This site on a Bacillaceae transglycosylase posed a mixed chemical problem. Its strands offered aromatic and aliphatic side chains to cover, along with backbone groups needing hydrogen bonds, while the neighbouring helices presented glutamines and arginines. The starting minibinder, 92 residues long, had to accommodate both surfaces. All structures and effects here came from computational prediction and may not match real binding.

Target sequence: MMAKCDNCSQVTKIKFKEVRHQQGIKETYFNCEHCKTRYICFLTDERVREMQQKLRSFGGRHNGRMKLQQEINERMNLLKYNLINFGRADL

Starting binder, the first parent sequence: GEEEFELFLLIEKALEEFFRKNRRKKIRLKGFAWMRIGGKTFFIVMFEDKDDVKKFKKNERLVKEFRKFMKKHKFEEFEFDEEVAILEIRIQ

Backbone model:
Amino acid sequence: MMAKCDNCSQVTKIKFKEVRHQQGIKETYFNCEHCKTRYICFLTDERVREMQQKLRSFGGRHNGRMKLQQEINERMNLLKYNLINFGRADL
Amino acid sequence: GEEEFELFLLIEKALEEFFRKNRRKKIRLKGFAWMRIGGKTFFIVMFEDKDDVKKFKKNERLVKEFRKFMKKHKFEEFEFDEEVAILEIRIQ
Repeated sequence: MMAKCDNCSQVTKIKFKEVRHQQGIKETYFNCEHCKTRYICFLTDERVREMQQKLRSFGGRHNGRMKLQQEINERMNLLKYNLINFGRADL
Repeated sequence: GEEEFELFLLIEKALEEFFRKNRRKKIRLKGFAWMRIGGKTFFIVMFEDKDDVKKFKKNERLVKEFRKFMKKHKFEEFEFDEEVAILEIRIQ
């Protein structure tokens, strides 16, 4: 998959990598091939991964499924927000 | 803002419906994410592991059904990434 880099305006191939941060946080990201600008895709921590496992055990009609999905999304967004704005996701 | 979040929820719902309709294939999802790069939105489907991606890719009928889904929703392109167990979808 290709994207136009927001920093250098060159077309880059998207090649995802995973890196581990403190407190069991995992980040999925890629770098622009040209300027090395980092693009964060998503982050998970142990709590997000536990919620994801619980969601997978739900049947398609489980009453709590939508709420759990929303909680997962909110937590992943918080991890991403903290990494972008404060340089660390474990706040 | 709020309108981007509404669009995210609509796309997520459409993808959940696709996978629910094909639940007999037993492809395990973890969740969804998105990112915006170069004026384009990329929607991310997260799988439990690489084996779910491989199972999806090997099922030619399922891939054909997914291409119909892409066309119906006017999504631009998709690509699997087995190393990180995701499917990326370029929306607009």

## Mutant 1

Phe8Thr + Gly38Gln + Ile44Arg came out far below the parent sequence in predicted binding. No reliable pose emerged. Binder Ile44 had rested on target Cys41 and Phe42, probably a poor place for a charge, and the Gly38 backbone had hydrogen-bonded to target Lys4 and Asp6. Either replacement could have been responsible.

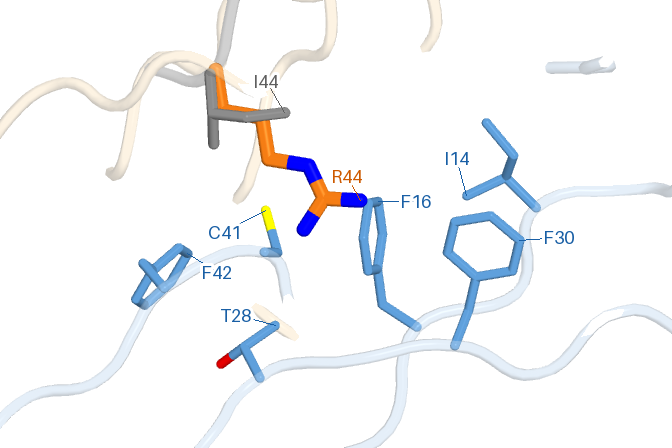
Ile44Arg overlaid on the earlier pose near target Cys41 and Phe42, with the old side chain gray, the new one orange and target residues blue. These views use one predicted model apiece and draw its polar contacts as dashes; the description keeps to bonds found in a majority of the models.

## Mutant 2

Phe32Trp + Ile44Val + Ile86Val sharply weakened predicted binding. Val44 lost its hold on target Cys41 and Phe42, Val86 kept only target Phe16, and Trp32 merely grazed the target. Shortening two neighbouring strand residues together may have left the hydrophobic centre underfilled.

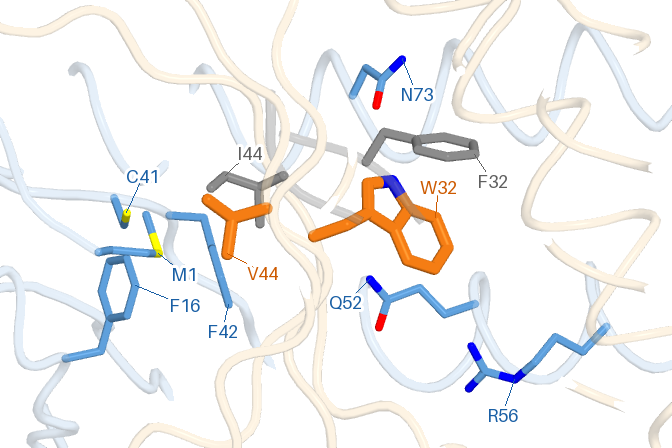
Ile44Val and Phe32Trp with target Cys41, Phe42 and Gln52.

## Mutant 3

Bottom line on Arg36Gln + Ile37Glu + Ile86Tyr: much poorer predicted binding. The model could not place this binder with confidence. Ile37 had nestled among target Ala3, Phe30 and Tyr39, where a carboxylate would probably be costly to bury. Tyr86 may also have crowded the target's phenylalanines.

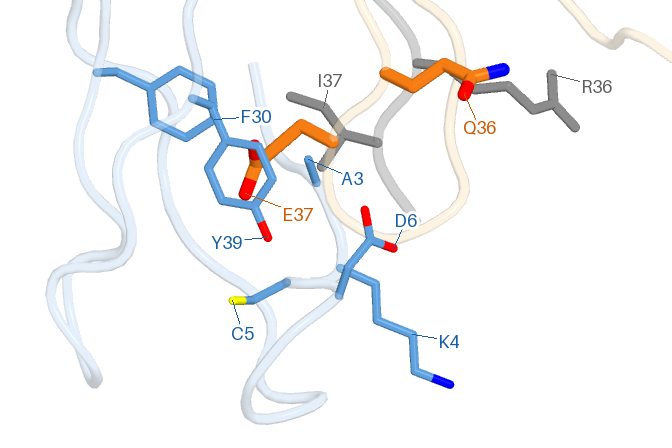
Ile37Glu and Arg36Gln overlaid on the earlier pose near target Asp6, Phe30 and Tyr39.

## Mutant 4

I'd call Ile37Asp + Gly38Tyr + Val84Trp a heavy loser in the prediction. Again the pose was uncertain. An acid at binder position 37 and the loss of Gly38 were both repeat suspects, though tryptophan could also have been too large beside target Phe16 and Thr28.

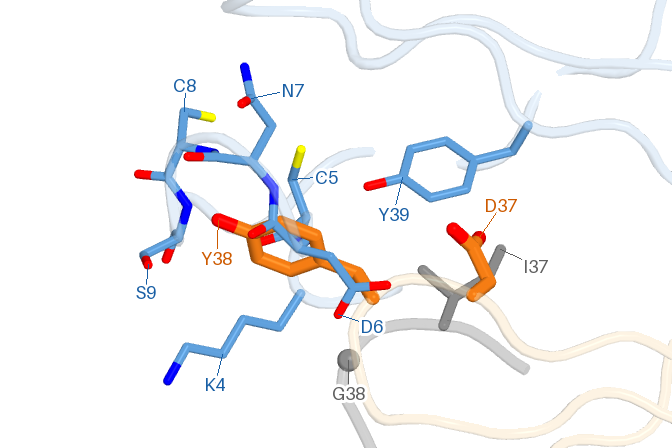
Ile37Asp and Gly38Tyr overlaid on the earlier pose near target Lys4, Asp6 and Tyr39.

## Mutant 5

The Glu16Gln + Arg28Glu + Glu83Leu mutant was expected to lose much of its affinity. Glu28 removed a like-charge clash with target Arg56, but also gave up the packing against it. Gln16 leaned on target Gln69, while Leu83 found no partner. Binder Arg90 also slipped off target Met1, but the contacts did not clearly explain so large a loss.

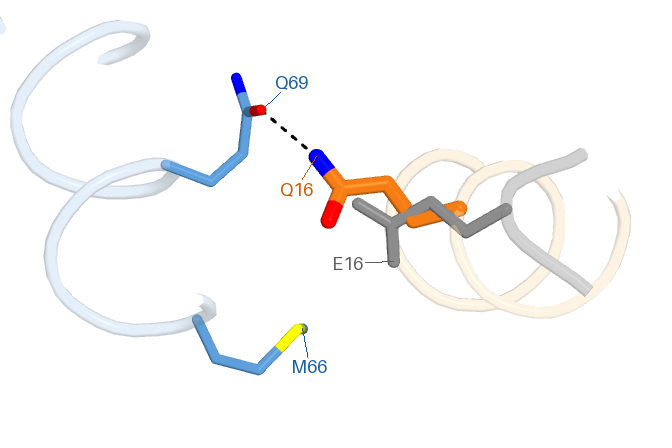
Glu16Gln beside target Met66 and Gln69.

## Mutant 6

For Met35Gly + Phe42Lys + Glu88Asp, computed binding fell below the parent sequence. Glycine abandoned target Phe16, Phe30 and Cys41, and Lys42 only brushed target Met1 and Ile14, which the ring had covered. Asp88 added contact with target Phe16, but Gly38 lost its backbone bond to target Lys4. Stripping away two large hydrophobic side chains was the likely cause.

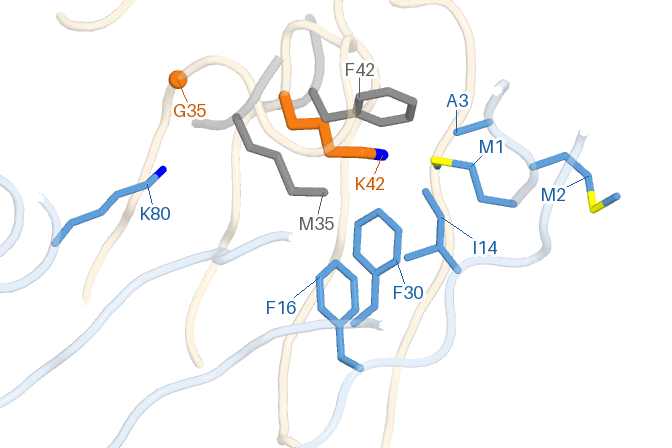
Phe42Lys and Met35Gly with target Met1, Ile14, Phe16 and Phe30.

## Mutant 7

Glu77Phe + Phe78Leu + Arg90Glu greatly weakened modelled binding. Binder Glu77 and Arg90 had both lain against target Met1, and Arg90 had hydrogen-bonded to the target's Met2 backbone. Neither replacement kept a steady contact, and Leu78 stayed marginal, suggesting that the grip on the target's N-terminus mattered.

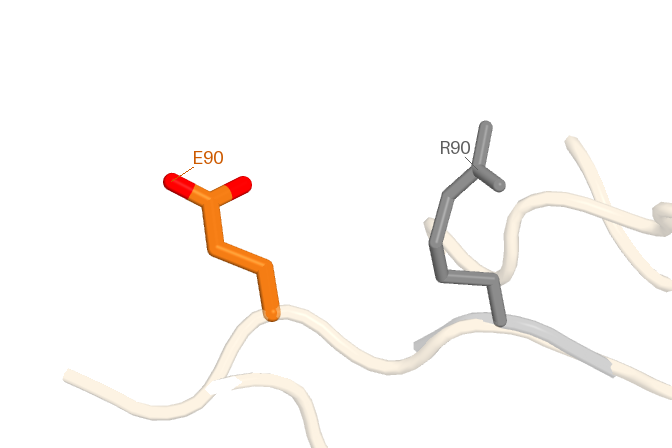
Arg90Glu, with the old binder overlaid on the new pose and no target residue close enough to draw.

## Mutant 8

Bottom line on Glu12Lys + Met46Ala + Ile86Leu: predicted binding essentially unaffected. Lys12 dropped the hydrogen bond to target Asn73 and Ala46 withdrew from target Met76, while Leu86 still covered target Phe16 and Phe42. The lost contacts seemed dispensable, or were offset by new packing elsewhere. The parent sequence stayed.

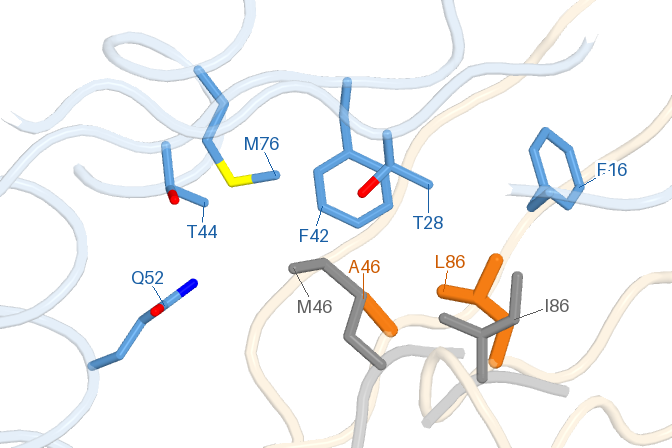
Ile86Leu and Met46Ala with target Phe16, Phe42 and Met76.

## Mutant 9

I'd call Glu12Asp + Glu77Val + Val84Lys a big loser for predicted binding. Asp12 lost target Asn73, but so had the tolerated Lys12. Val77 still touched target Met1. Lys84 kept target Phe16 but left Thr28, and its charge may have suited that aromatic surface poorly.

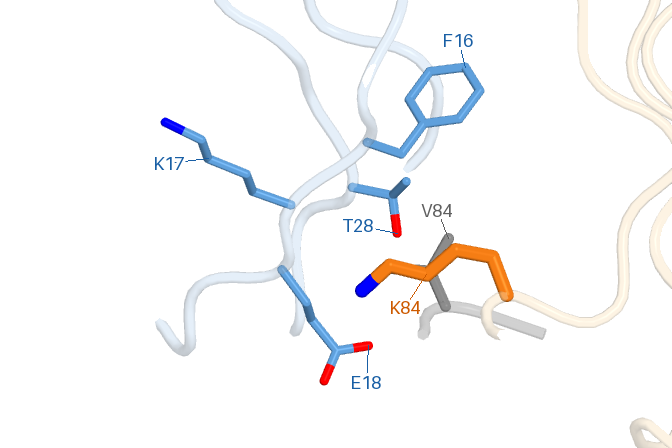
Val84Lys near target Phe16, Lys17 and Thr28.

## Mutant 10

The Phe8Thr + Phe32His + Asp81Ala mutant was predicted to lose affinity. All three original residues had only skimmed the target. His32 gained a hydrogen bond to target Asn73 and contact with Met76, but the pose shifted, pulling binder Phe42 off target Ile14. That rearrangement perhaps outweighed the new bond.

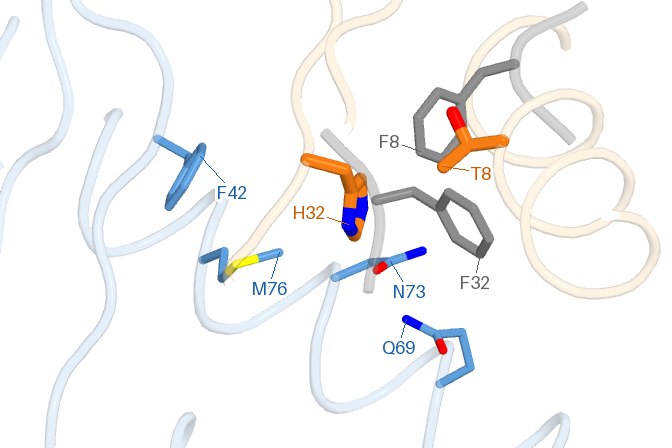
Phe32His and Phe8Thr near target Asn73 and Met76.

## Mutant 11

With Phe32Tyr + Glu77Arg + Asp81Tyr, predicted binding dropped far below the parent sequence. Locally things looked richer: Tyr32 met target Gln69, Arg77 kept target Met1, and Tyr81 lay against target Lys15 and Phe16 with a hydrogen bond to the latter's backbone. However, binder Ile44 and Ile86 left target Phe42, and Arg90 left target Met1, so peripheral gains may have disturbed the overall fit.

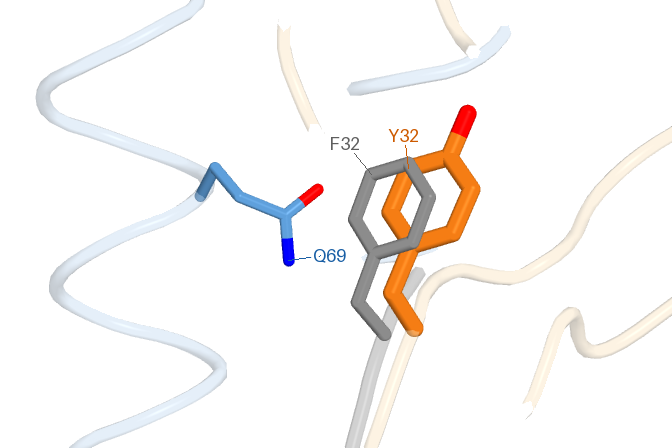
Phe32Tyr beside target Gln69.

## Mutant 12

Phe78Asn + Ile86Val + Glu88Leu left predicted binding about unchanged. Leu88 spread from target Met1 onto Ile14 and Phe16, and Asn78 remained marginal. Val86 held both target Phe16 and Phe42 this time, so valine there was unlikely to explain mutant 2 alone. These replacements were not kept.

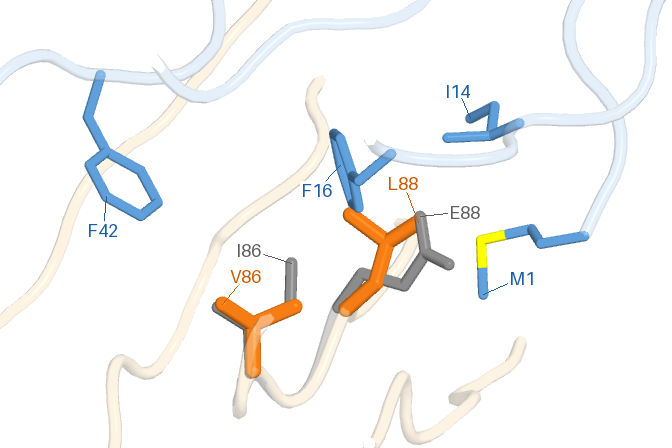
Glu88Leu and Ile86Val with target Met1, Ile14, Phe16 and Phe42.

## Mutant 13

Bottom line on Glu12Gln + Arg20Asp + Ile37Val: improved predicted binding. Val37 retained target Ala3, Phe30 and Tyr39, consistent with that pocket preferring a nonpolar occupant. Gln12 traded the hydrogen bond to target Asn73 for packing against Gln69, and position 20 had no steady contact either way. Binder Glu88 also reached target Ile14 and Phe16. No single replacement could be credited, and all three entered the new parent sequence.

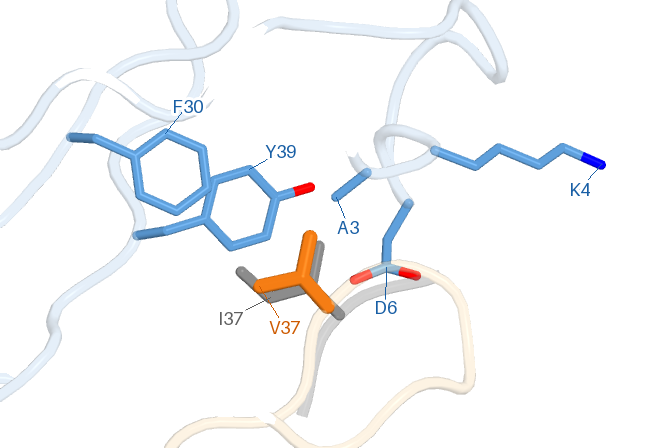
Ile37Val among target Ala3, Phe30 and Tyr39.

## Mutant 14

I'd call Ala33Ser + Ile86Leu + Arg90Lys a severe loser in modelled binding. Ser33 added a hydrogen bond to the target's Cys41 backbone, but Leu86 lost target Phe42, and binder Glu16 lost a salt bridge to target Arg65. Lys90 let go of target Met1 and Met2, hinting that positive charge alone could not substitute for arginine.

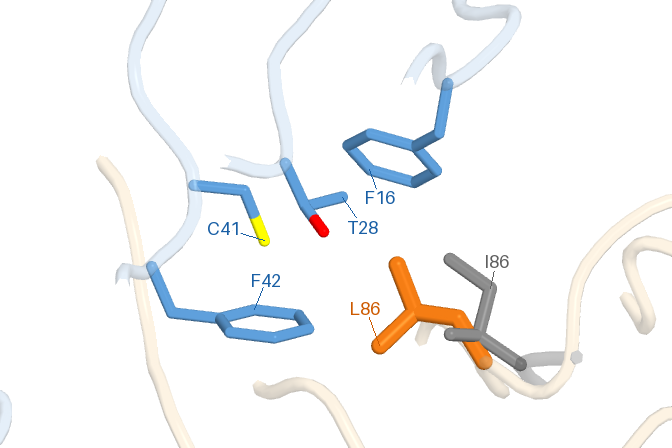
Ile86Leu near target Phe16 and Phe42.

## Mutant 15

The Phe5Tyr + Glu16Ile + Met46Gln mutant was expected to roughly keep the affinity of the parent sequence. Ile16 swapped the salt bridge with target Arg65 for packing, Gln46 still lay against target Phe42, and Tyr5 loosened from target Gln70. These positions appeared forgiving, and the parent sequence was retained.

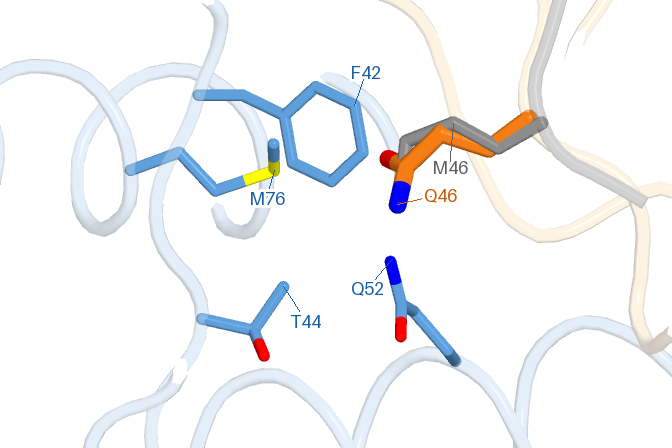
Met46Gln near target Phe42 and Met76.

## Mutant 16

For Asp81Lys + Val84Phe + Glu88Phe, the prediction was a loss relative to the parent sequence. Lys81 hydrogen-bonded to the target's Ile14 backbone, Phe88 kept the glutamate's partners, and Phe84 left target Thr28. All three touched target Phe16 while binder Met35 lost it, which suggested crowding around that ring.

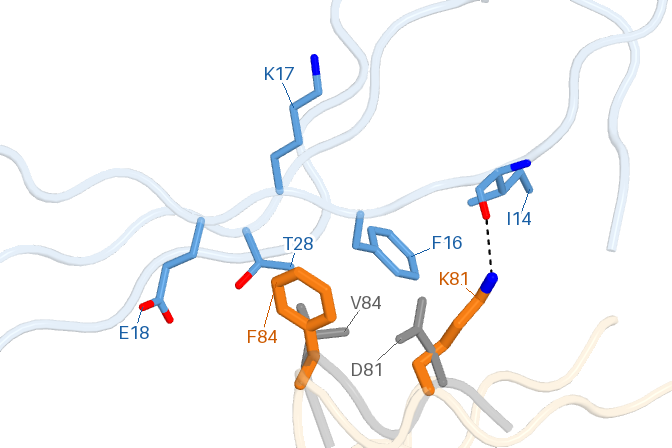
Val84Phe and Asp81Lys around target Ile14, Phe16 and Thr28.

## Mutant 17

Gly31Asp + Glu48Leu + Val84Leu strengthened predicted binding. Where glycine had hardly reached target Gln52, Asp31 hydrogen-bonded to both Gln52 and Gln69, whose amides are good donors for a carboxylate. Leu48 replaced a salt bridge to target Arg56 with packing, and Leu84 kept target Phe16 and Lys17 but not Thr28. Binder Ile44 and Ile86 lost target Phe42, so those contacts were apparently not essential. The new hydrogen bonds plausibly helped, though their effect was not isolated. All three replacements were kept.

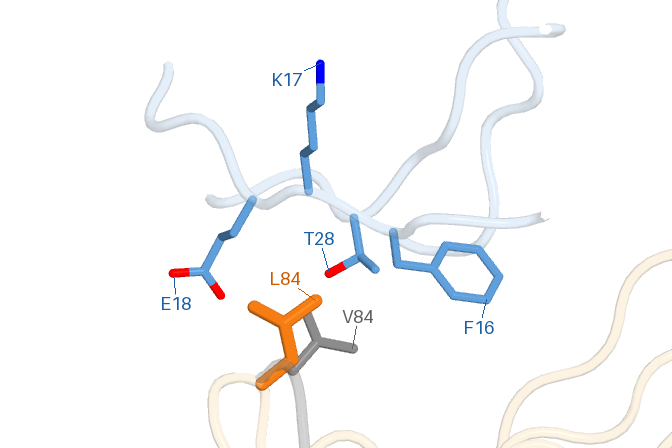
Val84Leu beside target Phe16, Lys17 and Thr28.

## The resulting design

Mutant 17 was the best overall, with a confidently modelled interface and better predicted binding than the start. It carried Glu12Gln + Arg20Asp + Gly31Asp + Ile37Val + Glu48Leu + Val84Leu.

Final sequence: GEEEFELFLLIQKALEEFFDKNRRKKIRLKDFAWMRVGGKTFFIVMFLDKDDVKKFKKNERLVKEFRKFMKKHKFEEFEFDEELAILEIRIQ

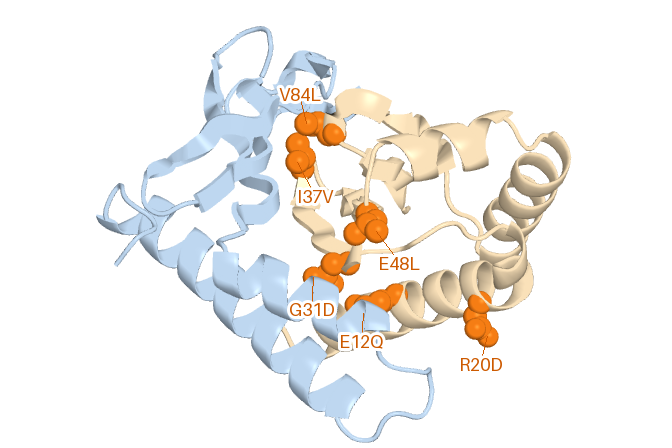
The final complex, with the target pale blue, the binder pale orange and side chains differing from the start as orange spheres.

## What this target wants

Because replacements always came in groups, these preferences remained inferences. The predictions favored a hydrophobic binder sheet: Met35, Phe42 and Ile44 over target Ile14, Phe16, Phe30 and Cys41, valine or isoleucine at 37 against target Ala3, Phe30 and Tyr39, and medium aliphatic residues at 84 and 86 beside target Phe16.

Around that core, they favored binder Gly38 for backbone bonds to target Lys4 and Asp6, Glu77 and Arg90 at the target's N-terminus, and a hydrogen-bond acceptor such as Asp31 facing target Gln52 and Gln69. Leucine at 48 suited target Arg56, and binder positions 12, 16 and 46 allowed some variety.

The predictions argued against charges at binder positions 37, 42, 44 and 84, aromatic rings at 84 and 86, shrinking Met35 or Ile44, and replacing Phe32, Gly38, Glu77 or Arg90.